Researcher: The target is glutaredoxin, with this sequence: MKATHVKGKDRGHIFLFALSTCGWCRKTKRLLQNLGVAYEYIDVDLLKGKEKTEAEKEMRRWSPRTSFPTLVINDEKSVVGFDEARIREAIGI

The starting nanobody, numbered sequentially along its chain, is: QVQLVESGGGLVQAEGSLRLSCLVSGDAFSRYSIGWYRQAPGKQREFVARITFFDMTAYADSVRGRFTISKDNSKKTLYLQMGSLQPEDTAVYYCRLDSSKDYWGQGTQVTVSS

This is the structural model for those sequences.
């Protein structure tokens, strides 16, 4: 299963669970791009079969209701939903 | 505490292949995502590849299709299989555990001659 890496300044491991059709997910991607930070994402709705099931299972560890977007920082913290202030705080900006 | 030890670097001709290893001590290997970064002389350290603790992989565009990241949980070892190597791949390669404490190895030199 492959994630997309977006080039930018290294502020730790920033990973986004997204949907390709989700407006809040697009706002989160735009915020991360505007901040200039490196991050990775998957569009869970574009996964199929076992890969989608595994991604959803992992996502539930961070977002029990599987809400999109869900941002995971350093495999230790998460921000569920779009919240610019909480995202900046979690990244340390 | 966590220690990361890279190995497998060396001198190789262009178009050649090399496999790097990173041995992770302690119980942190399966808890965190782990990846490879590299730094060429006079340049900033850049991302190469990552594998998450749930086996999702990501690659920098410059290495996609040429490099393969993998891990062996039983040996607590991260691998980077590098193929189709070019002189611009010359760098010190570091492994990194992705946590808030930011653990790095000391690096292994890879030199690709033309």
């Amino acid at each position: 299963m492959k994630a997309t890496h977006v080039k930018g300044k290294d502020r730790g491991h920033i990973f986004l669970f997204a949907l390709s059709t989700c407006g809040w997910c697009r706002k989160t991607k735009r915020l991360l791009q505007n901040l200039g930070v490196a991050y990775e994402y998957i569009d869970v709705d574009l996964l199929k079969g076992k890969e989608k099931t595994e991604a959803e299972k992992e996502m539930r560890r961070w977002s029990p209701r599987t809400s999109f977007p869900t941002l995971v920082i350093n495999d230790e913290k998460s921000v569920v939903g779009f919240d610019e202030a909480r995202i900046r705080e979690a990244i340390g900006i | 505490q966590v220690q990361l030890v890279e190995s497998g670097g060396g001198l190789v001709q262009a178009e050649g292949s090399l496999r790097l290893s990173c041995l992770v001590s302690g119980d942190a290997f399966s808890r965190y995502s782990i990846g490879w970064y590299r730094q060429a002389p006079g340049k900033q350290r850049e991302f190469v590849a990552r594998i998450t603790f749930f086996d999702m992989t990501a690659y920098a565009d410059s290495v996609r299709g040429r490099f393969t990241i993998s891990k062996d949980n039983s040996k607590k070892t991260l691998y980077l299989q590098m193929g189709s190597l070019q002189p611009e791949d010359t760098a010190v390669y570091y492994c990194r555990l992705d946590s808030s404490k930011d653990y790095w190895g000391q690096g292994t030199q890879v030199t690709v001659s033309s």

Modeller: All the structures and binding outcomes here come from prediction rather than measurement.

Researcher: S30R changes a CDR1 serine that has no steady contact with the target. In the model, does it tighten or loosen the complex?

Modeller: Neither; predicted binding is about the same. Arg30 finds no partner either, though the binder's Asp98 now lies near the target's like-charged Asp75. The starting design remains the reference.

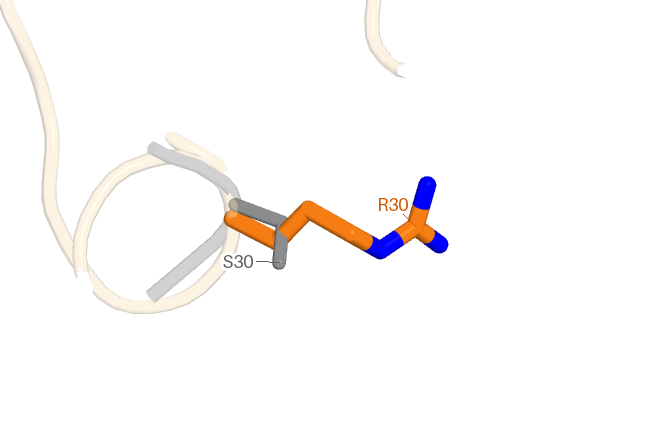
S30R, with the old side chain gray and the new one orange; target residues, blue in close-ups, are too distant to appear here. Dashes in these pictures mark polar contacts in a single prediction; a bond that most other predictions lack is treated as absent in the text.

Researcher: Ser33, also in CDR1, hydrogen-bonds to the target's Asp75 through both side chain and backbone. Is S33R enhancing, neutral or detrimental for predicted affinity?

Modeller: Detrimental, so it is dropped. Arg33 forms a salt bridge with Asp75 and hydrogen-bonds to the target's His13 and Asn74. But the binder's Tyr32 loses the target's Glu76, and its Phe53 loses Asp75. The long side chain probably displaces its neighbours.

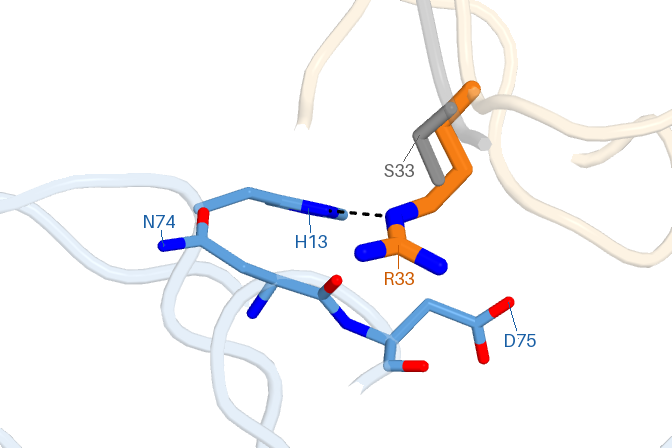
S33R beside the target's His13, Asn74 and Asp75.

Researcher: Take Y32I, R50Q and R96H together. Tyr32 packs against and hydrogen-bonds to the target's Glu76. Arg50 in CDR2 lies against its His13 and forms a salt bridge with Glu40, while Arg96 in CDR3 pairs with Asp10. Would you expect a stronger or weaker binder?

Modeller: Weaker, with a different predicted pose. Ile32 only grazes Glu40, Gln50 moves to the target's Lys2 and Ala3, and His96 has no stable partner. Losing both salt bridges and the tyrosine's bond plausibly unseats the binder, though their effects can't be separated. The reference stands.

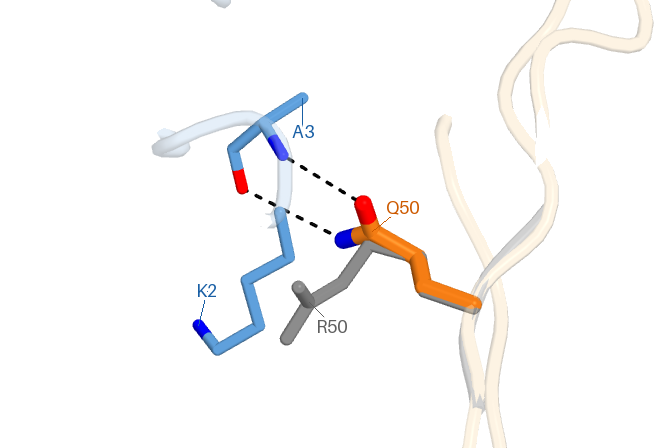
R50Q near the target's Lys2 and Ala3, with the old binder laid onto the new pose.

Researcher: Asp102 in CDR3 makes no lasting target contact. Does D102I tighten or loosen the modelled complex?

Modeller: It tightens it, and this mutant becomes the reference. Ile102 just brushes the target's Gly12, and the binder's Ser100 loses its side-chain hydrogen bond to Glu76, so contacts don't explain the gain. Shedding a negative charge near an acidic surface may help.

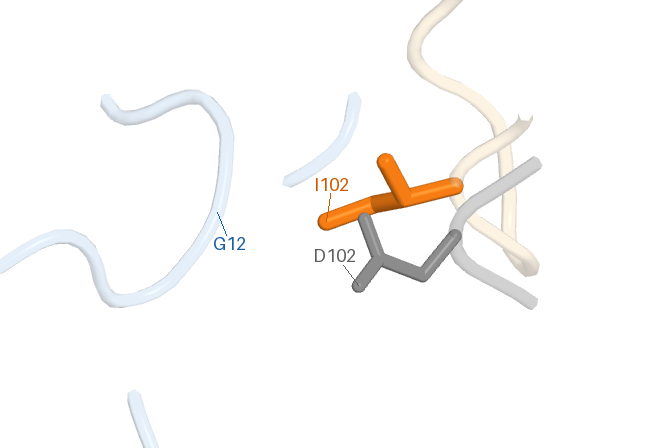
D102I beside the target's Gly12.

Researcher: How would you classify the predicted effect of S33G, S99D and S100H? Ser33 holds the target's Asp75, while in CDR3 Ser99 skims its Asn74 and Glu76, and Ser100's backbone bonds to Glu76.

Modeller: Strongly detrimental, and none is kept. Gly33 retains only the backbone bond, Asp99 has no steady contact, and His100 hydrogen-bonds to Glu76. The binder's Phe53 also loses the target's Trp62, and Phe54 loses Phe15 and Phe17. Removing a hydroxyl and adding an acid near acidic residues could both hurt.

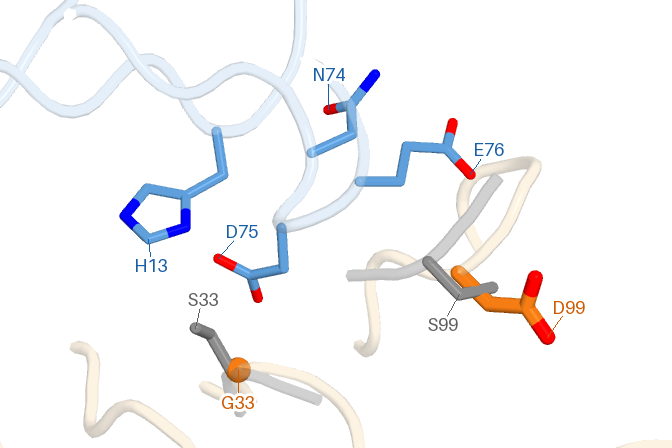
S33G and S99D with the target's His13, Asn74, Asp75 and Glu76.

Researcher: Ala58 in CDR2 rests against the target's Ala3 and Glu40. Should A58W give a stronger or weaker binder?

Modeller: Much weaker in the prediction, so alanine stays. The mutant can't be placed on the target with confidence. A spot that suits a methyl group probably has no room for an indole ring.

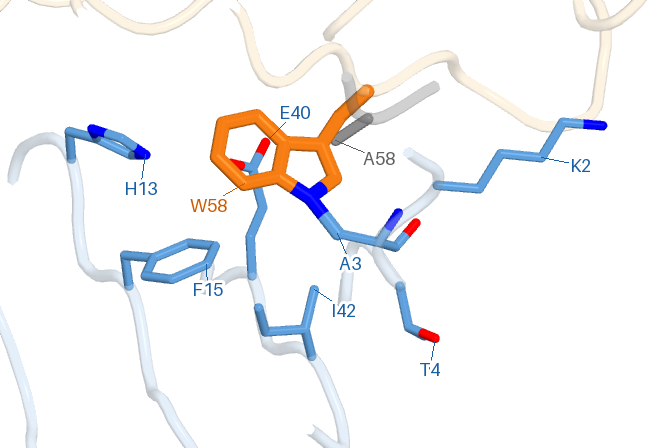
A58W among target residues including Ala3, His13, Phe15 and Glu40.

Researcher: S100R replaces the serine whose backbone bonds to the target's Glu76. Is the modelled complex tighter or looser?

Modeller: Essentially unchanged, and so is the reference. Arg100 packs against Glu76 and forms a salt bridge with it. That pairing may only just repay the cost of desolvating and ordering a flexible side chain.

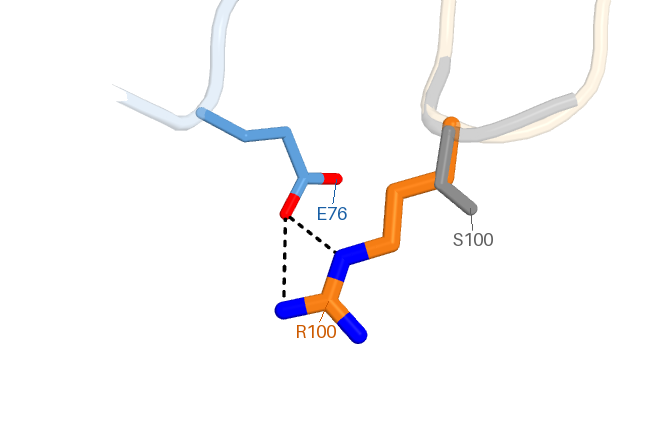
S100R beside the target's Glu76.

Researcher: Asp98 in CDR3 lies against the target's His13. Is D98N predicted to be enhancing, neutral or detrimental?

Modeller: Enhancing, and it joins D102I in the reference. Asn98 keeps His13, adds packing with the target's Gly12 and hydrogen-bonds to its Asn74. The amide is about the same size as the carboxylate but can donate hydrogen bonds, and it likely avoids repulsion from Asp75.

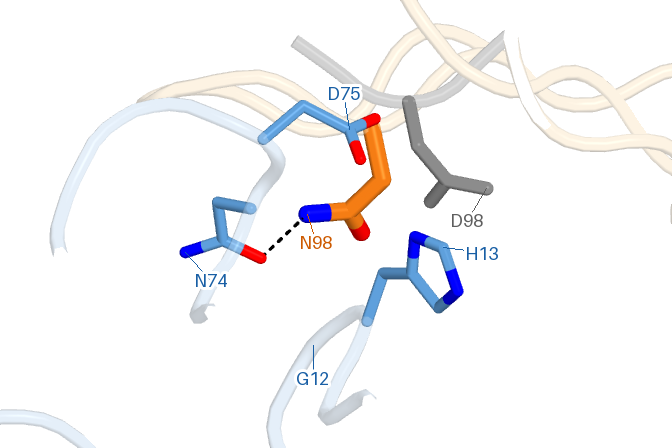
D98N with the target's Gly12, His13, Asn74 and Asp75.

Researcher: Ser99 only lightly touches the target's Asn74 and Glu76. Would you expect S99L to bind more strongly or more weakly?

Modeller: More weakly, by the prediction, so serine stays. Leu99 merely grazes Asn74. Contacts shift both ways elsewhere: the binder's Asn98 loses Gly12, for instance, while its Tyr32 gains Asp75. They give no clear explanation, though this polar edge seems to offer leucine little to bury against.

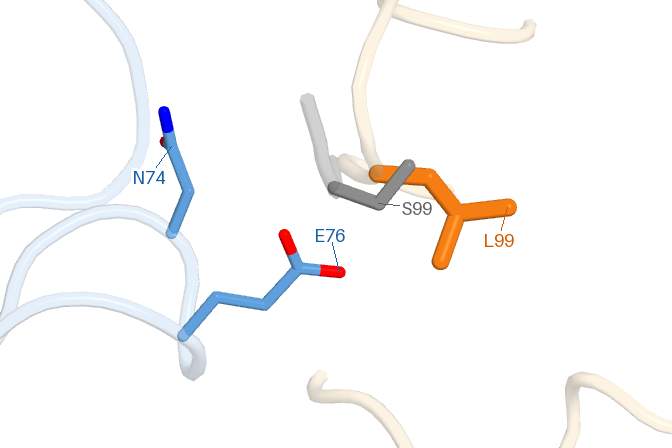
S99L near the target's Asn74 and Glu76.

Researcher: Met56 in CDR2 packs against the target's Met1, Phe15, Ile42 and Ala55. Does M56I tighten or loosen the modelled complex?

Modeller: Neither, and the reference keeps methionine. Ile56 covers the same patch, exchanging Ala55 for Ala3, while the binder's Phe53 loses the target's Glu58. This hydrophobic surface apparently accepts either shape.

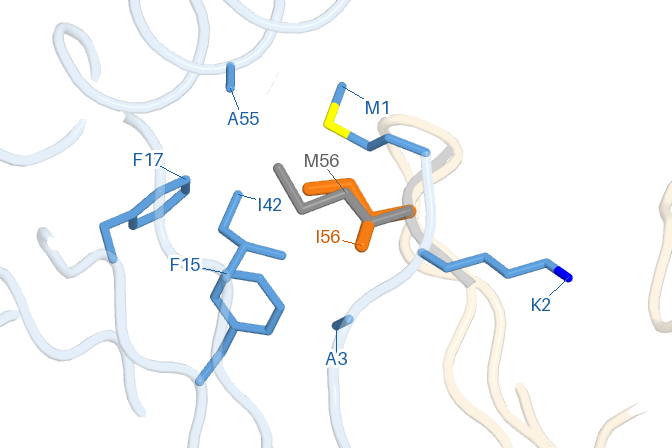
M56I against the target's Met1, Ala3, Phe15, Ile42 and Ala55.

Researcher: Now combine A28L, I34V and M56I. Ala28 and Ile34 in CDR1 have no steady target contacts, and Met56 sits on that hydrophobic patch. What is the predicted effect on affinity?

Modeller: Enhancing, and all three enter the reference. Ile56 packs as it did alone, and neither Leu28 nor Val34 engages the target. However, the binder's Tyr32 gains packing with Asp75, Ser33 a hydrogen bond to His13, and Phe53 packing with Arg61. Since M56I alone was neutral, the CDR1 mutations may help by settling the loop, but neither can be credited individually.

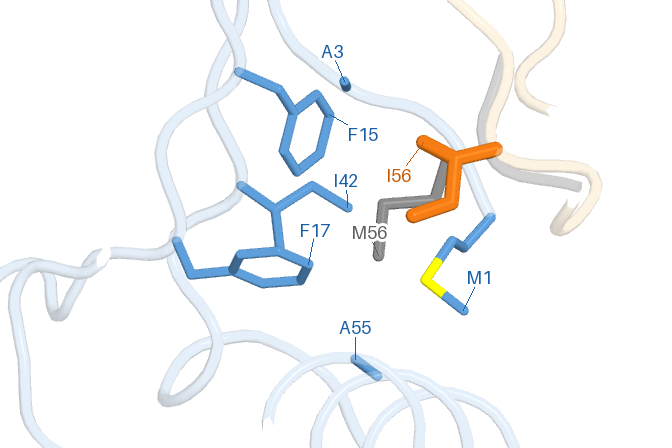
M56I in the triple mutant, with the target's Met1, Ala3, Phe15 and Ile42.

Researcher: Arg50 packs against the target's His13 and Glu40, with a salt bridge to the latter. Is R50Y expected to be stronger or weaker?

Modeller: Far weaker in the model, so arginine stays. Tyr50 still packs against both residues, but the salt bridge disappears, as does the bond from the binder's Ser33 to His13. That suggests the charge matters here and bulk can't replace it.

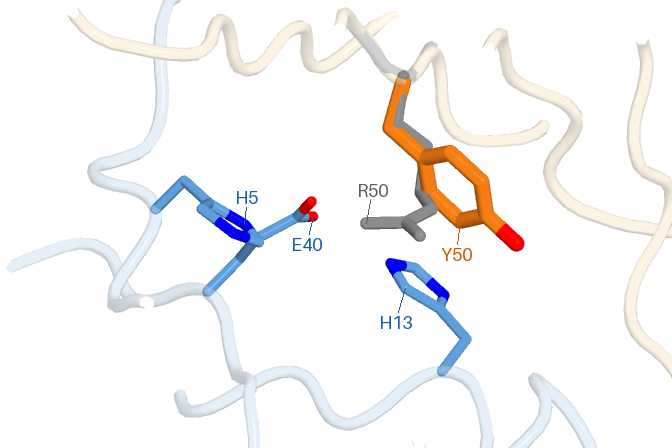
R50Y with the target's His5, His13 and Glu40.

Researcher: Ser33 now hydrogen-bonds to the target's His13 as well as Asp75. On this reference, does S33R tighten or loosen the modelled complex?

Modeller: It loosens it greatly and is discarded. No reliable pose emerges. Arginine has fared poorly on both backgrounds, probably because the site is too tight for it, despite the attractive charge.

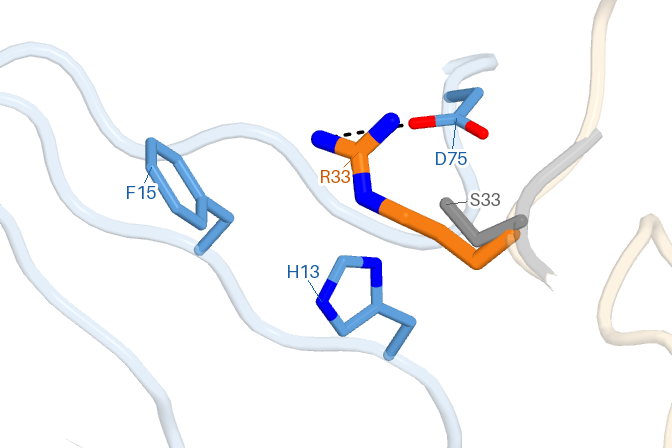
S33R near the target's His13, Phe15 and Asp75.

Researcher: Consider F53Y, F54Y and K101P. In CDR2, Phe53 packs against the target's Glu58, Arg61 and Asp75, and Phe54 against Glu58. Lys101 in CDR3 has no steady contact. How do the predictions classify this mutant?

Modeller: As detrimental, so the reference holds. Tyr53 adds a hydrogen bond to Glu58, Tyr54 reaches the target's Phe17, and the binder's Ser100 bonds to Glu76. Pro101 stays out of contact. But the binder's Ile56 loses Ile42, and Asn98 loses Gly12 and its bond to His13's backbone. The hydroxyls or the proline may shift the loops at a net cost.

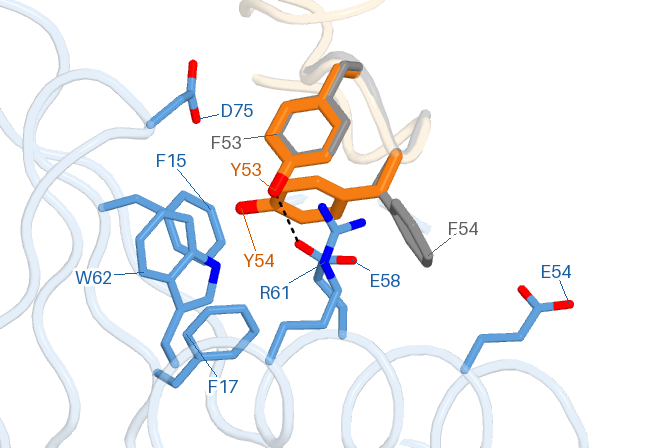
F53Y and F54Y with target residues including Phe17, Glu58, Arg61 and Asp75.

Researcher: What about S33Y, F54W and D55N? Ser33 bonds to the target's His13 and Asp75, Phe54 leans on its Glu58, and Asp55 in CDR2 skims its Met1. Stronger or weaker?

Modeller: Predicted to be much weaker, with no trustworthy pose, so none is kept. Crowding at position 33 would fit the arginine results, but the other two mutations could contribute.

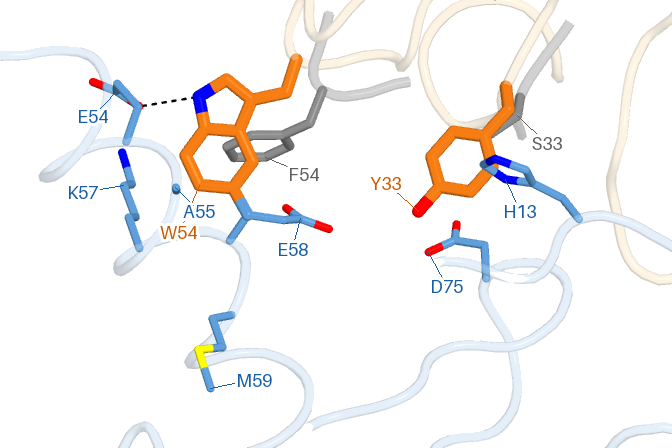
F54W and S33Y among target residues including His13, Glu58 and Asp75.

Researcher: Y32V, F53V and N98S come together. Tyr32 contacts the target's Asp75 and Glu76, and Phe53 its Glu58, Arg61 and Asp75. Asn98 packs against Gly12 and His13, bonding to Asn74 and His13's backbone. Does the modelled complex tighten or loosen?

Modeller: It loosens sharply, and the reference stays. Val32 and Ser98 make only glancing contacts, and Val53 has no steady ones, although the binder's Phe54 picks up Arg61. The shorter side chains probably can't span the gap, but the loss can't be apportioned.

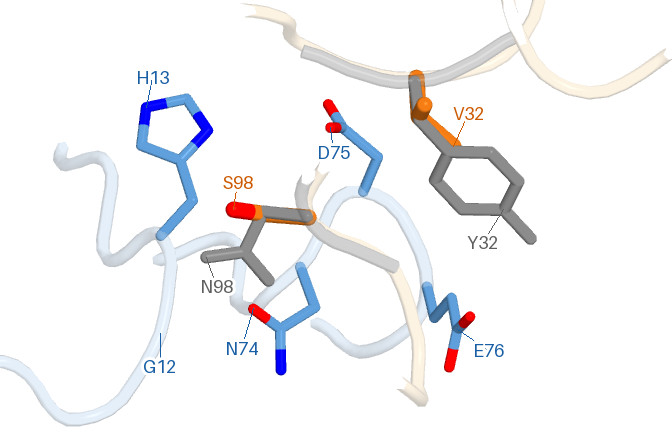
N98S and Y32V with the target's Gly12, His13, Asn74, Asp75 and Glu76.

Researcher: Y32L alone replaces the ring that packs against the target's Asp75 and Glu76 and hydrogen-bonds to Glu76. Enhancing, neutral or detrimental?

Modeller: Detrimental to predicted affinity, so tyrosine stays. Leu32 keeps Asp75 but loses Glu76, and the binder's Asn98 loses its hold on His13. Tyrosine's reach and hydroxyl seem to suit this acidic site better than an aliphatic group.

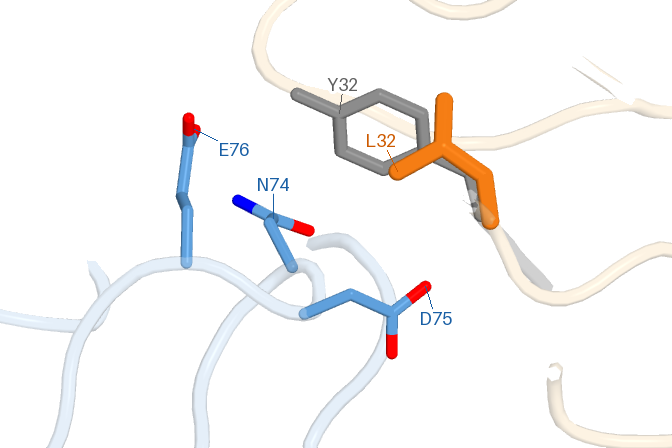
Y32L near the target's Asn74, Asp75 and Glu76.

Researcher: Which design is best overall?

Modeller: The one carrying A28L, I34V, M56I, D98N and D102I. It is predicted to bind far better than the start, with a confidently modelled interface.

Its sequence is: QVQLVESGGGLVQAEGSLRLSCLVSGDLFSRYSVGWYRQAPGKQREFVARITFFDITAYADSVRGRFTISKDNSKKTLYLQMGSLQPEDTAVYYCRLNSSKIYWGQGTQVTVSS

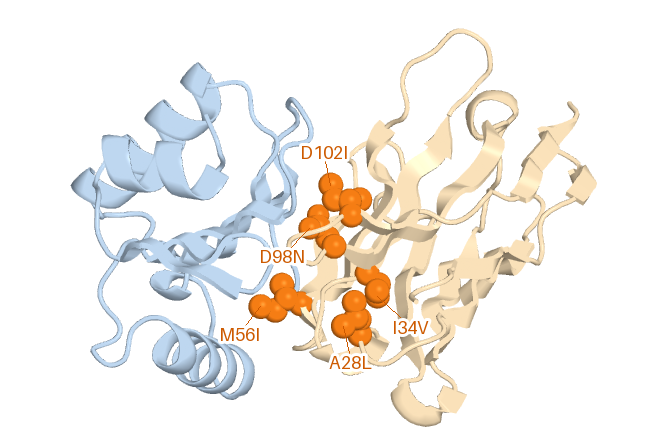
The final complex, with the target pale blue, the binder pale orange and side chains that differ from the start as orange spheres.

Researcher: What does this target want from a binder?

Modeller: The predictions favor polar partners for its acidic residues: Arg50 for the target's Glu40, Tyr32 for Glu76, and a small hydrogen-bonding Ser33 between His13 and Asp75. Arg96 pairs with Asp10, though it was never changed alone. In CDR3, they prefer a neutral amide at 98 and isoleucine over aspartate at 102.

The rest is largely packing. Methionine or isoleucine at binder position 56 covers the target's Met1, Phe15 and Ile42, while Thr57 makes backbone bonds to Met1 and Ala3. The binder's Phe53 and Phe54 lie against the target's Glu58, and the framework's Phe47 against His5.

The predictions argue against bulk at binder positions 33 and 58, leucine at 32 or 99, and losing the positive charge at 50. Added arginines at 30 and 100 bring no modelled gain, and a new salt bridge or hydrogen bond can be outweighed when neighbouring contacts give way.